# Mutating a minibinder against a DUF861 domain-containing protein

The target is a DUF861 domain-containing protein from the Terrabacteria group.

Target sequence: MFFCNLDEDALAASVEYQFGGPIVGTKERMRTQFLVNNPEGTIAFESFAAGDTVNWSFFHAETHVVLRGEAEITYTLPPNHGKIKKATAKAGMAYVIINGTRAQFKITSSEPYVHVCVIMPRYHLEKYLLREEY

Starting binder: MTLRELFKELKKTMNSKDSNQEEALEILDKILEKVKEENPELGEFLYQMFEDFVNNPSLYPPVDVQNFIGYVVIEVAYDNNDLDLIDLFFAAD

This is the structural model for those sequences.
């Protein structure tokens, strides 16, 4: 078995990642710890700062379990990314992001949005990137 | 060039206001060829995804390509047991 601890203080003290720039015109900011990452799966511990907006495209399905804070999620699904959907995620909720989802997380809480990311199996991007139906 | 040097070059290209996506994809191609040499299973898997982006540009806005690059950094870092590579690429300058 592979064990990890969900230590929010360690996450908050970790280096902030910044990704993106002039080519895309957006810069995504997050703190992420990859606590378990092997062929069986990934467990990552992640936070988005209060008041931030984070944009991400998902190339695999992943489960999120929300531990703290609140986010408004605006998202689109393949193959018709023109249909905008919205959801609210907050502490105590869990959800599954399906492969091909384009999402924006707007952090609406005064504290950081903190979730656990679970990806199992790790290599499940076979045909989902080709926008095949689930 | 080493994988670290290639990822440093890719980071610079992605952060440069004078660069374009084609330049980033050229560096990514070199990275994935080197990954295939060192770990054929992972390299082939990532290269199939890369080819999907190149062959189907109408399906993938620039942000999808950007996020795929991030995915590649993470997968290669864990394959090499080199978590410092993640910090090298994602930490603010």
């Amino acid at each position: 078995m592979f064990f990890c601890n969900l230590d929010e203080d360690a996450l908050a003290a970790s280096v902030e990642y910044q990704f993106g720039g002039p080519i895309v015109g957006t810069k995504e900011r997050m703190r992420t710890q990859f606590l378990v990452n092997n062929p069986e799966g990934t467990i990552a511990f992640e936070s988005f700062a209060a008041g931030d907006t984070v944009n991400w495209s998902f190339f695999h399905a992943e489960t999120h379990v929300v531990l703290r804070g609140e986010a408004e999620i605006t998202y689109t699904l393949p193959p018709n990314h023109g249909k905008i959907k919205k959801a609210t995620a907050k502490a105590g909720m869990a959800y599954v992001i399906i492969n091909g989802t384009r999402a924006q997380f707007k952090i609406t809480s005064s504290e950081p949005y903190v979730h656990v990311c679970v990806i199992m199996p790790r290599y499940h991007l076979e045909k989902y990137l080709l926008r095949e139906e689930y | 060039m080493t994988l670290r040097e290639l990822f440093k070059e890719l980071k610079k290209t992605m952060n440069s206001k004078d660069s374009n996506q084609e330049e980033a994809l050229e560096i990514l191609d070199k990275i994935l060829e080197k990954v295939k040499e060192e770990n054929p299973e992972l390299g082939e898997f990532l290269y199939q995804m890369f080819e999907d982006f190149v062959n189907n540009p109408s399906l993938y806005p620039p942000v999808d390509v950007q996020n795929f690059i991030g995915y590649v950094v993470i997968e290669v870092a864990y394959d090499n047991n080199d978590l410092d590579l993640i910090d090298l690429f994602f930490a603010a300058d």

All structures and outcomes here are computed predictions, with no binding measurements behind them.

1. D79F replaces an aspartate in binder helix 4 that has no steady contact with the target. The result is a predicted gain, and the variant becomes the working design. Phe79 finds no steady partner either, so its contacts do not explain the gain. Elsewhere, binder Asp52 forms a salt bridge with target Arg131.

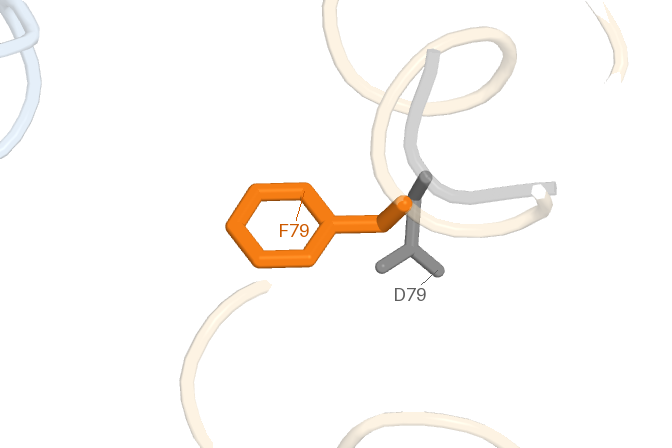
D79F, with no target residue near enough to draw; close-ups show old side chains in gray, new ones in orange and target residues in blue. These views use one predicted model apiece and draw its polar contacts as dashes; the text goes by what most predictions agree on, which may be fewer bonds.

2. M14I and Y78A alter a helix 1 methionine resting on target Phe19 and a helix 4 tyrosine lying against target Asn37, Asn38, Pro39 and Arg122. The pair ranks higher and is kept. Ile14 touches target Ile23, while Ala78 retains both asparagines. Removing the ring may let helix 4 settle closer: binder Ile74 gains a backbone hydrogen bond to Asn37, and Phe79 now reaches Pro39.

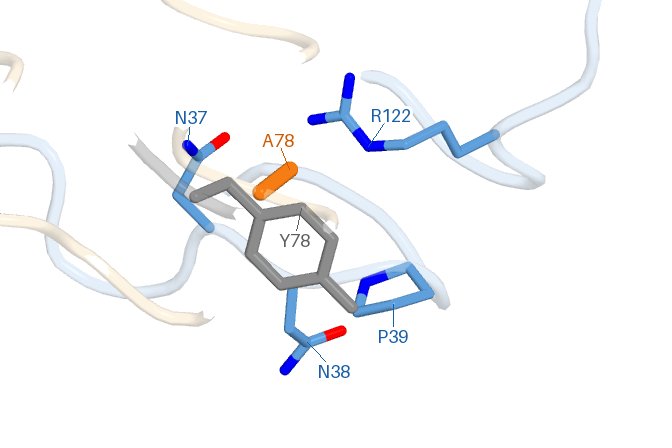
Y78A beside target Asn37, Asn38, Pro39 and Arg122.

3. P62E, Y71R, F79N and L83F come together. In helix 4, Pro62 touches target Val24, Tyr71 meets Phe59 and His60, and Phe79 meets Pro39 and Arg122; Leu83, in helix 5, grazes Phe34 and Asn37. A large predicted loss follows, and the mutations are dropped. No reliable bound arrangement emerges, possibly because charged or polar groups replace several packing rings at once.

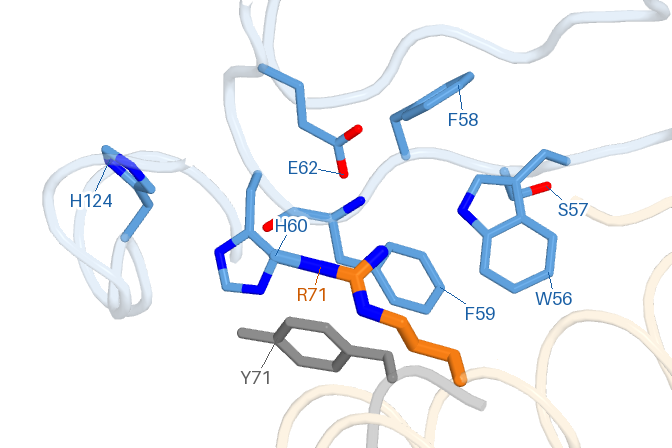
Y71R near target Trp56, Phe59, His60 and His124.

4. M49Q changes a helix 3 residue touching target Phe59. It is joined in helix 4 by Q66G, where glutamine contacts target Phe19, Gly20 and Val24, and G70A, where glycine has no steady partner. This variant ranks higher and becomes the working design. Gln49 loses its contact, but Gly66 makes a backbone hydrogen bond with Val24 and Ala70 meets target Trp56. Small residues may let the target's loop approach while supplying a methyl group to the tryptophan, though no mutation is isolated.

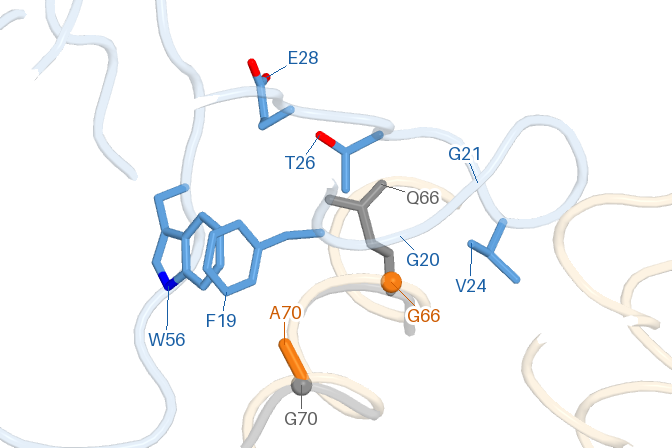
Q66G and G70A near target Phe19, Gly20, Val24 and Trp56.

5. The next mutations are I14H, E41Y, V63N and I74D. Ile14 lies along target Gly20, Ile23 and Val24, Glu41 brushes Tyr123, Val63 touches Thr26, and Ile74 contacts Phe34 and Asn37. The variant ranks far lower and is discarded. Tyr41 reaches target Tyr128 and Arg131, and Asp74 forms a salt bridge with Arg122. These probably fail to repay the nonpolar contact lost between position 74 and Phe34, or between position 14 and Val24.

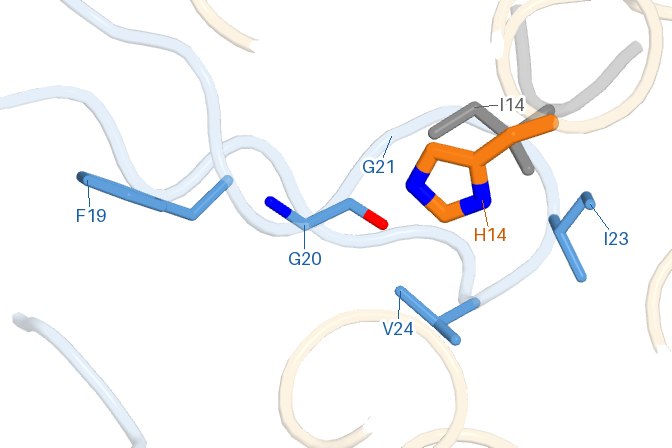
I14H beside target Phe19, Gly21, Ile23 and Val24.

6. N67H alone replaces a helix 4 asparagine that lies against target Trp56 and hydrogen-bonds to the Ser57 backbone. It brings a predicted loss and is not kept. His67 holds those contacts and adds hydrogen bonds to target Glu28 and Asn55. The cost may lie farther away, where binder Ile14, Asn15 and Gln21 lose contacts with target Val24, Gln18 and Ile23, respectively.

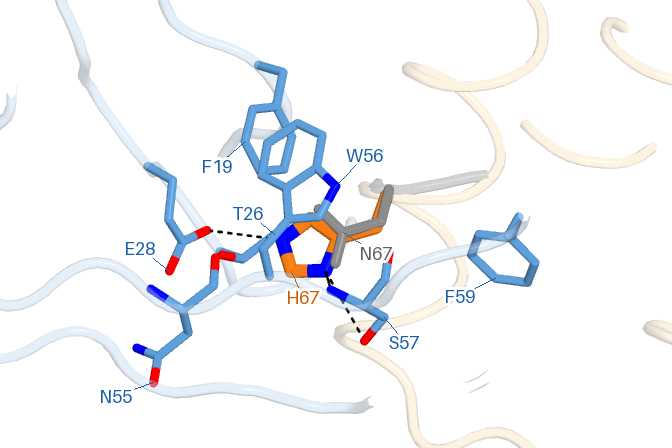
N67H among target Glu28, Asn55, Trp56 and Ser57.

7. This step combines N15K, I74Q, F90L and A91S. Asn15 hydrogen-bonds to target Gln18, Ile74 contacts Phe34 and Asn37, Phe90 in helix 5 rests on Tyr17 and Phe19, and Ala91 skims Val15 through Tyr17. The predicted loss is large, so the working design stands. Lys15 and Leu90 preserve their contacts, but Gln74 only grazes Phe34. As in step 5, a polar residue may be a poor match for that ring.

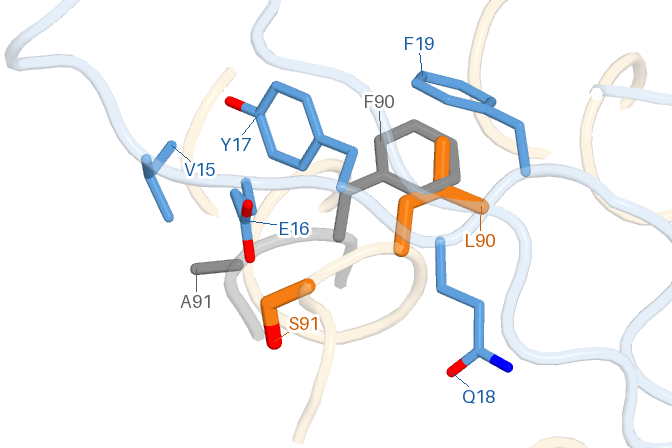
F90L and A91S along target Val15 through Phe19.

8. N15M, L42F, A70F and D93S alter residues contacting target Gln18, Tyr123, Trp56 and, faintly, Arg29, respectively. The set ranks far lower and is set aside. Phe42 loses Tyr123, while Phe70 reaches target Phe19, Phe34 and Trp56. Its bulk may prop helix 4 away, since binder Gly66 loses its bond to Val24 and Phe79 leaves Pro39 and Arg122.

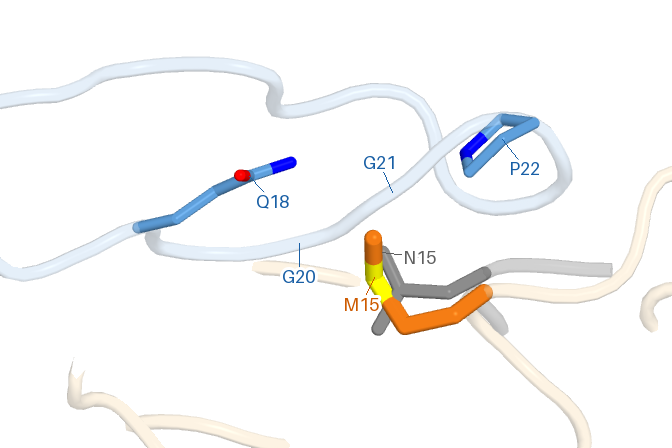
N15M near target Gln18, Gly20, Gly21 and Pro22.

9. P62Q and L83I change residues only loosely touching the target, near Val24 and Phe34 respectively, while N67D replaces the partner of target Trp56 and Ser57. The outcome is a large predicted loss, and none is retained. The complex cannot be modelled with confidence. Aspartate lacks asparagine's side-chain hydrogen-bond donor and would bring negative charge near target Glu28, which may contribute.

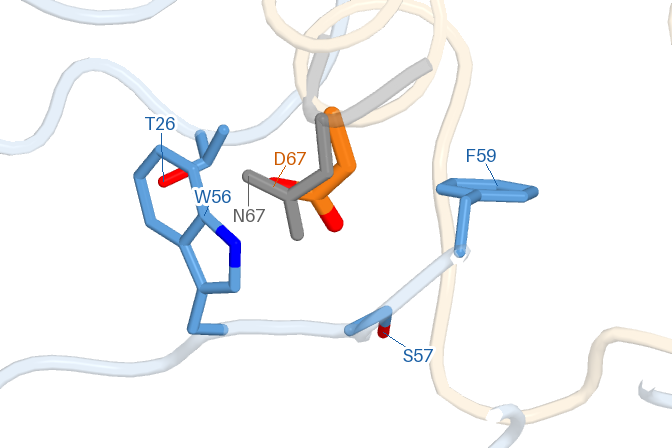
N67D laid onto the earlier design's pose, near target Thr26, Trp56, Ser57 and Phe59.

10. L59Q, N67Y and A78Q affect a loop residue whose backbone bonds to target Arg102, the asparagine beside Trp56, and the alanine against Asn37, Asn38 and Arg122. Ranking far lower, this variant is also dropped. Its placement on the target is again uncertain; the larger side chains at 67 and 78 could crowd the interface.

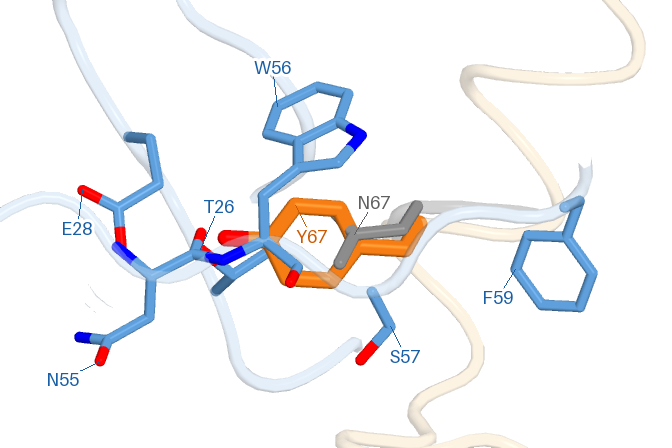
N67Y laid onto the earlier design's pose, near target Glu28, Asn55, Trp56 and Ser57.

11. N67H returns with F79Y, L83N and D93H. Asn67 contacts target Trp56 and Ser57, Phe79 lies on Pro39, Arg122 and Tyr123, Leu83 grazes Phe34 and Asn37, and Asp93 brushes Arg29. Together they give a predicted gain and form the new working design. His67 bonds to the target backbone at Asn55 and Ser57, Tyr79 keeps its partners, and His93 has no steady contact. Asn83 hydrogen-bonds to both the backbone and side chain of Asn37, a plausible source of the gain. Because N67H alone ranks lower, its companions evidently matter.

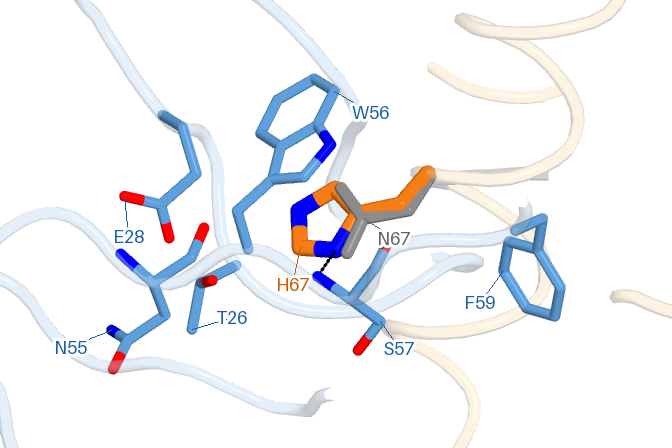
N67H with target Asn55, Trp56, Ser57 and Phe59.

12. F53L, Y71D and D87P replace a helix 3 ring on target Phe59, a tyrosine contacting Phe59, His60 and the Arg122 backbone, and an aspartate hydrogen-bonded to Tyr17. A large predicted loss leaves the working design unchanged. Leu53 still touches Phe59, but Asp71 has only a hydrogen bond to His60, and Pro87 cannot make the bond to Tyr17. Lost aromatic packing is a likely cost, and proline may also distort helix 5.

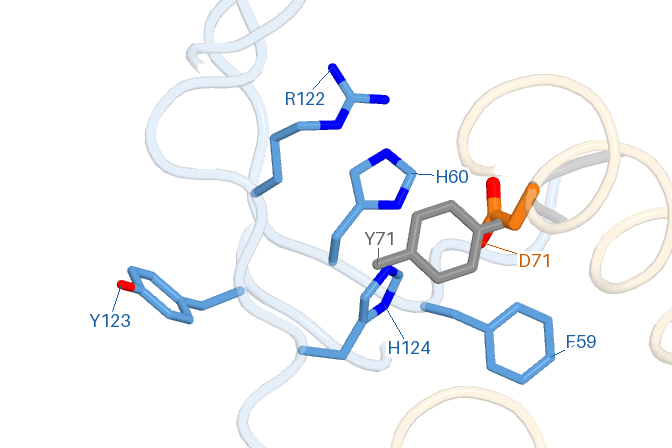
Y71D near target Phe59, His60 and Arg122.

13. N15K and F90L are tried as a pair. Asn15 now only skims the target around Gly20, while Phe90 rests on Tyr17 and Phe19 and shares a backbone hydrogen bond with Gln18. The pair ranks lower and is not adopted. Lys15 bonds to the Gly20 backbone and Leu90 keeps the same partners, although binder Val63 loses its backbone bond with target Val24. Leucine may cover the aromatic rings less well.

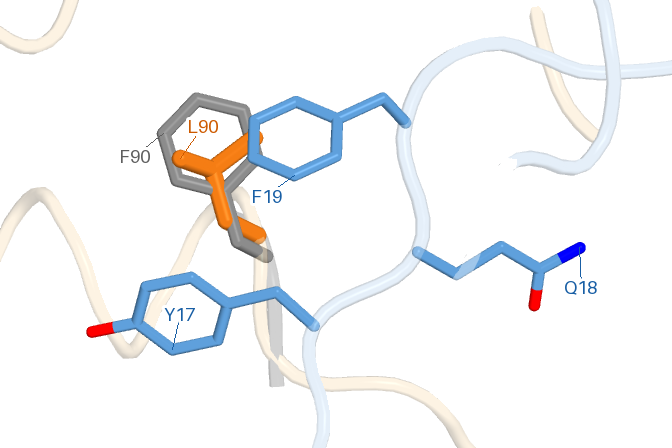
F90L beside target Tyr17, Gln18 and Phe19.

14. In N15A, V63I, F68V and D87T, the outgoing residues respectively skim the target's Gly20 loop, bond to the Val24 backbone, rest on Phe59 and hydrogen-bond to Tyr17. The variant ranks far lower and is discarded. Val68 and Thr87 keep their partners, but Ile63 trades Val24 for target Thr26 and Asn55. A displaced loop and thinner coverage of Phe59 could both contribute.

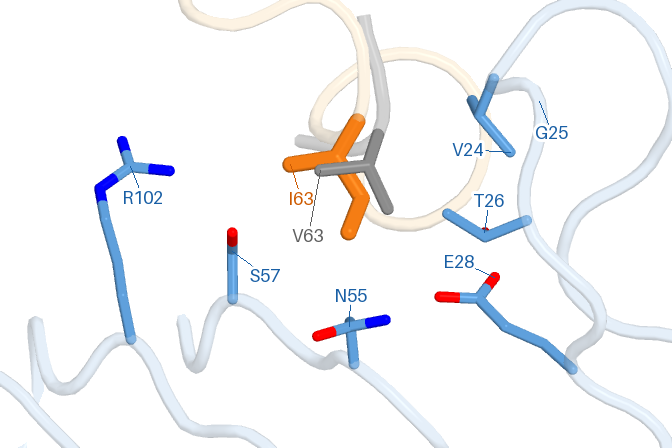
V63I near target Val24, Thr26 and Asn55.

15. F45M changes a helix 3 ring touching target Tyr123, and F90W enlarges the ring beside Tyr17, Gln18 and Phe19. The result is a predicted loss, and neither is kept. Met45 still meets Tyr123. Trp90 reaches target Phe34 but loses the backbone bond with Gln18, suggesting that the larger ring pushes the main chain out of position.

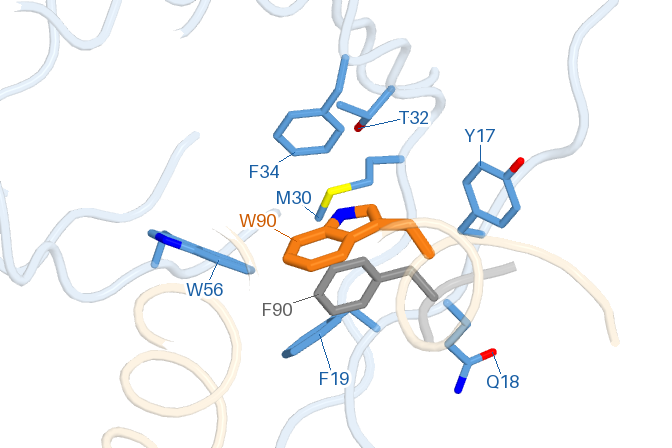
F90W among target Tyr17, Gln18, Phe19 and Phe34.

16. F53S alone removes a helix 3 ring that lies against target Phe59. It ranks lower, so Phe53 stays. Serine scarcely reaches Phe59, and binder Leu42 and Phe45 both leave target Tyr123. The ring probably helps seat the whole helix as well as covering a nonpolar surface.

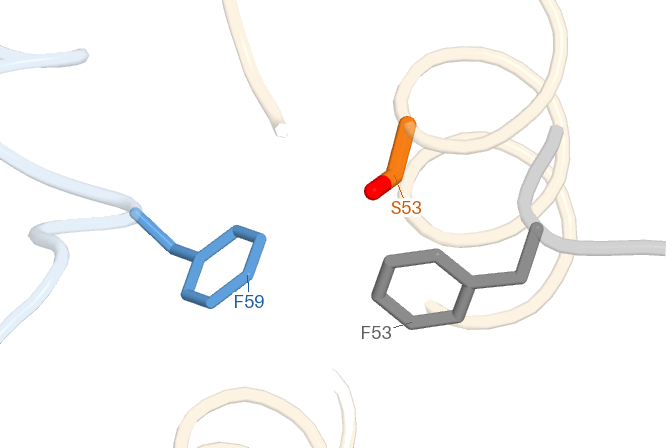
F53S near target Phe59, with the old binder laid onto the new pose.

17. D64E lengthens a helix 4 aspartate that touches target Phe59, hydrogen-bonds to Ser57 and forms a salt bridge with Arg102. Y79F removes the hydroxyl from the ring on target Pro39, Arg122 and Tyr123. The pair gives a predicted loss and is dropped. Glu64 keeps the polar interactions but leaves Phe59, while Phe79 exchanges Tyr123 for His124 and Leu125. Either change could shift helix 4, which loses bonds to the Val24 and Arg122 backbones.

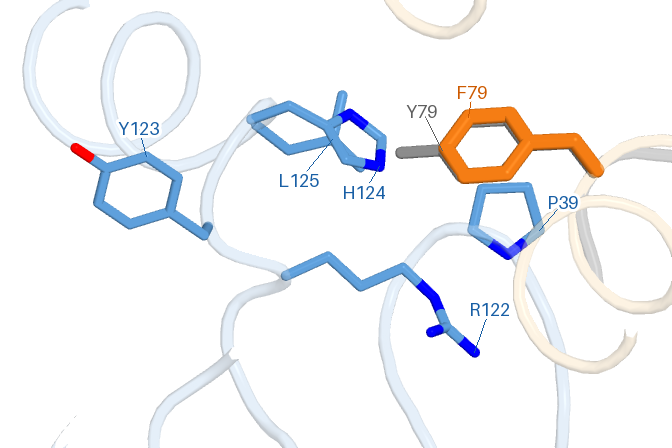
Y79F near target Pro39, Arg122, Tyr123, His124 and Leu125.

The best design is that of step 11, carrying M14I, M49Q, Q66G, N67H, G70A, Y78A, D79Y, L83N and D93H. It ranks far higher than the start, and its interface is predicted with confidence.

Final binder: MTLRELFKELKKTINSKDSNQEEALEILDKILEKVKEENPELGEFLYQQFEDFVNNPSLYPPVDVGHFIAYVVIEVAAYNNDNDLIDLFFAAH

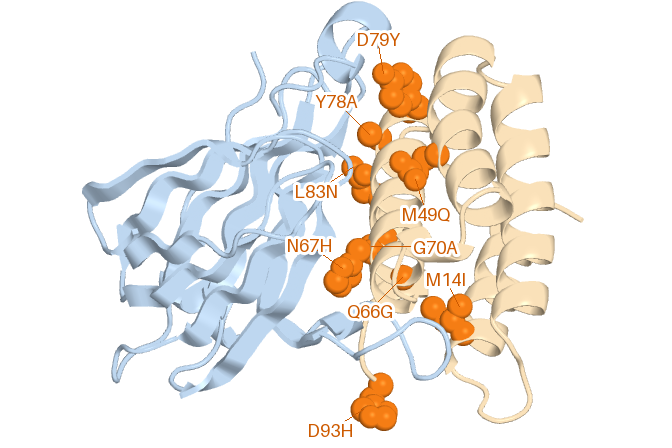
The final complex, with the target in pale blue, the binder in pale orange and side chains that differ from the start as orange spheres.

Against this target, the predictions favor a close-fitting helix 4 supported by helices 3 and 5. Binder Phe53, Phe68 and Tyr71 supply aromatic cover for target Phe59, Phe90 covers Tyr17 and Phe19, and Tyr79 lies on Pro39, Arg122 and Tyr123. Nonpolar Ile14 and Ile74 suit target Val24 and Phe34, while positions 66, 70 and 78 do well with glycine or alanine.

The favored polar residues have specific partners: binder Asp64 with target Ser57 and Arg102, Glu75 with Arg122, Asn83 with Asn37, and Asp87 with Tyr17. His67 bonds to the backbone around target Trp56, but is favored only in combination.

The predictions argue against serine at 53, bulk at 70 or 78, aspartate or tyrosine at 67, charge at 71, polar residues at 74, and leucine or tryptophan at 90. Apart from F53S, these warnings rest on combined mutations and remain inferences.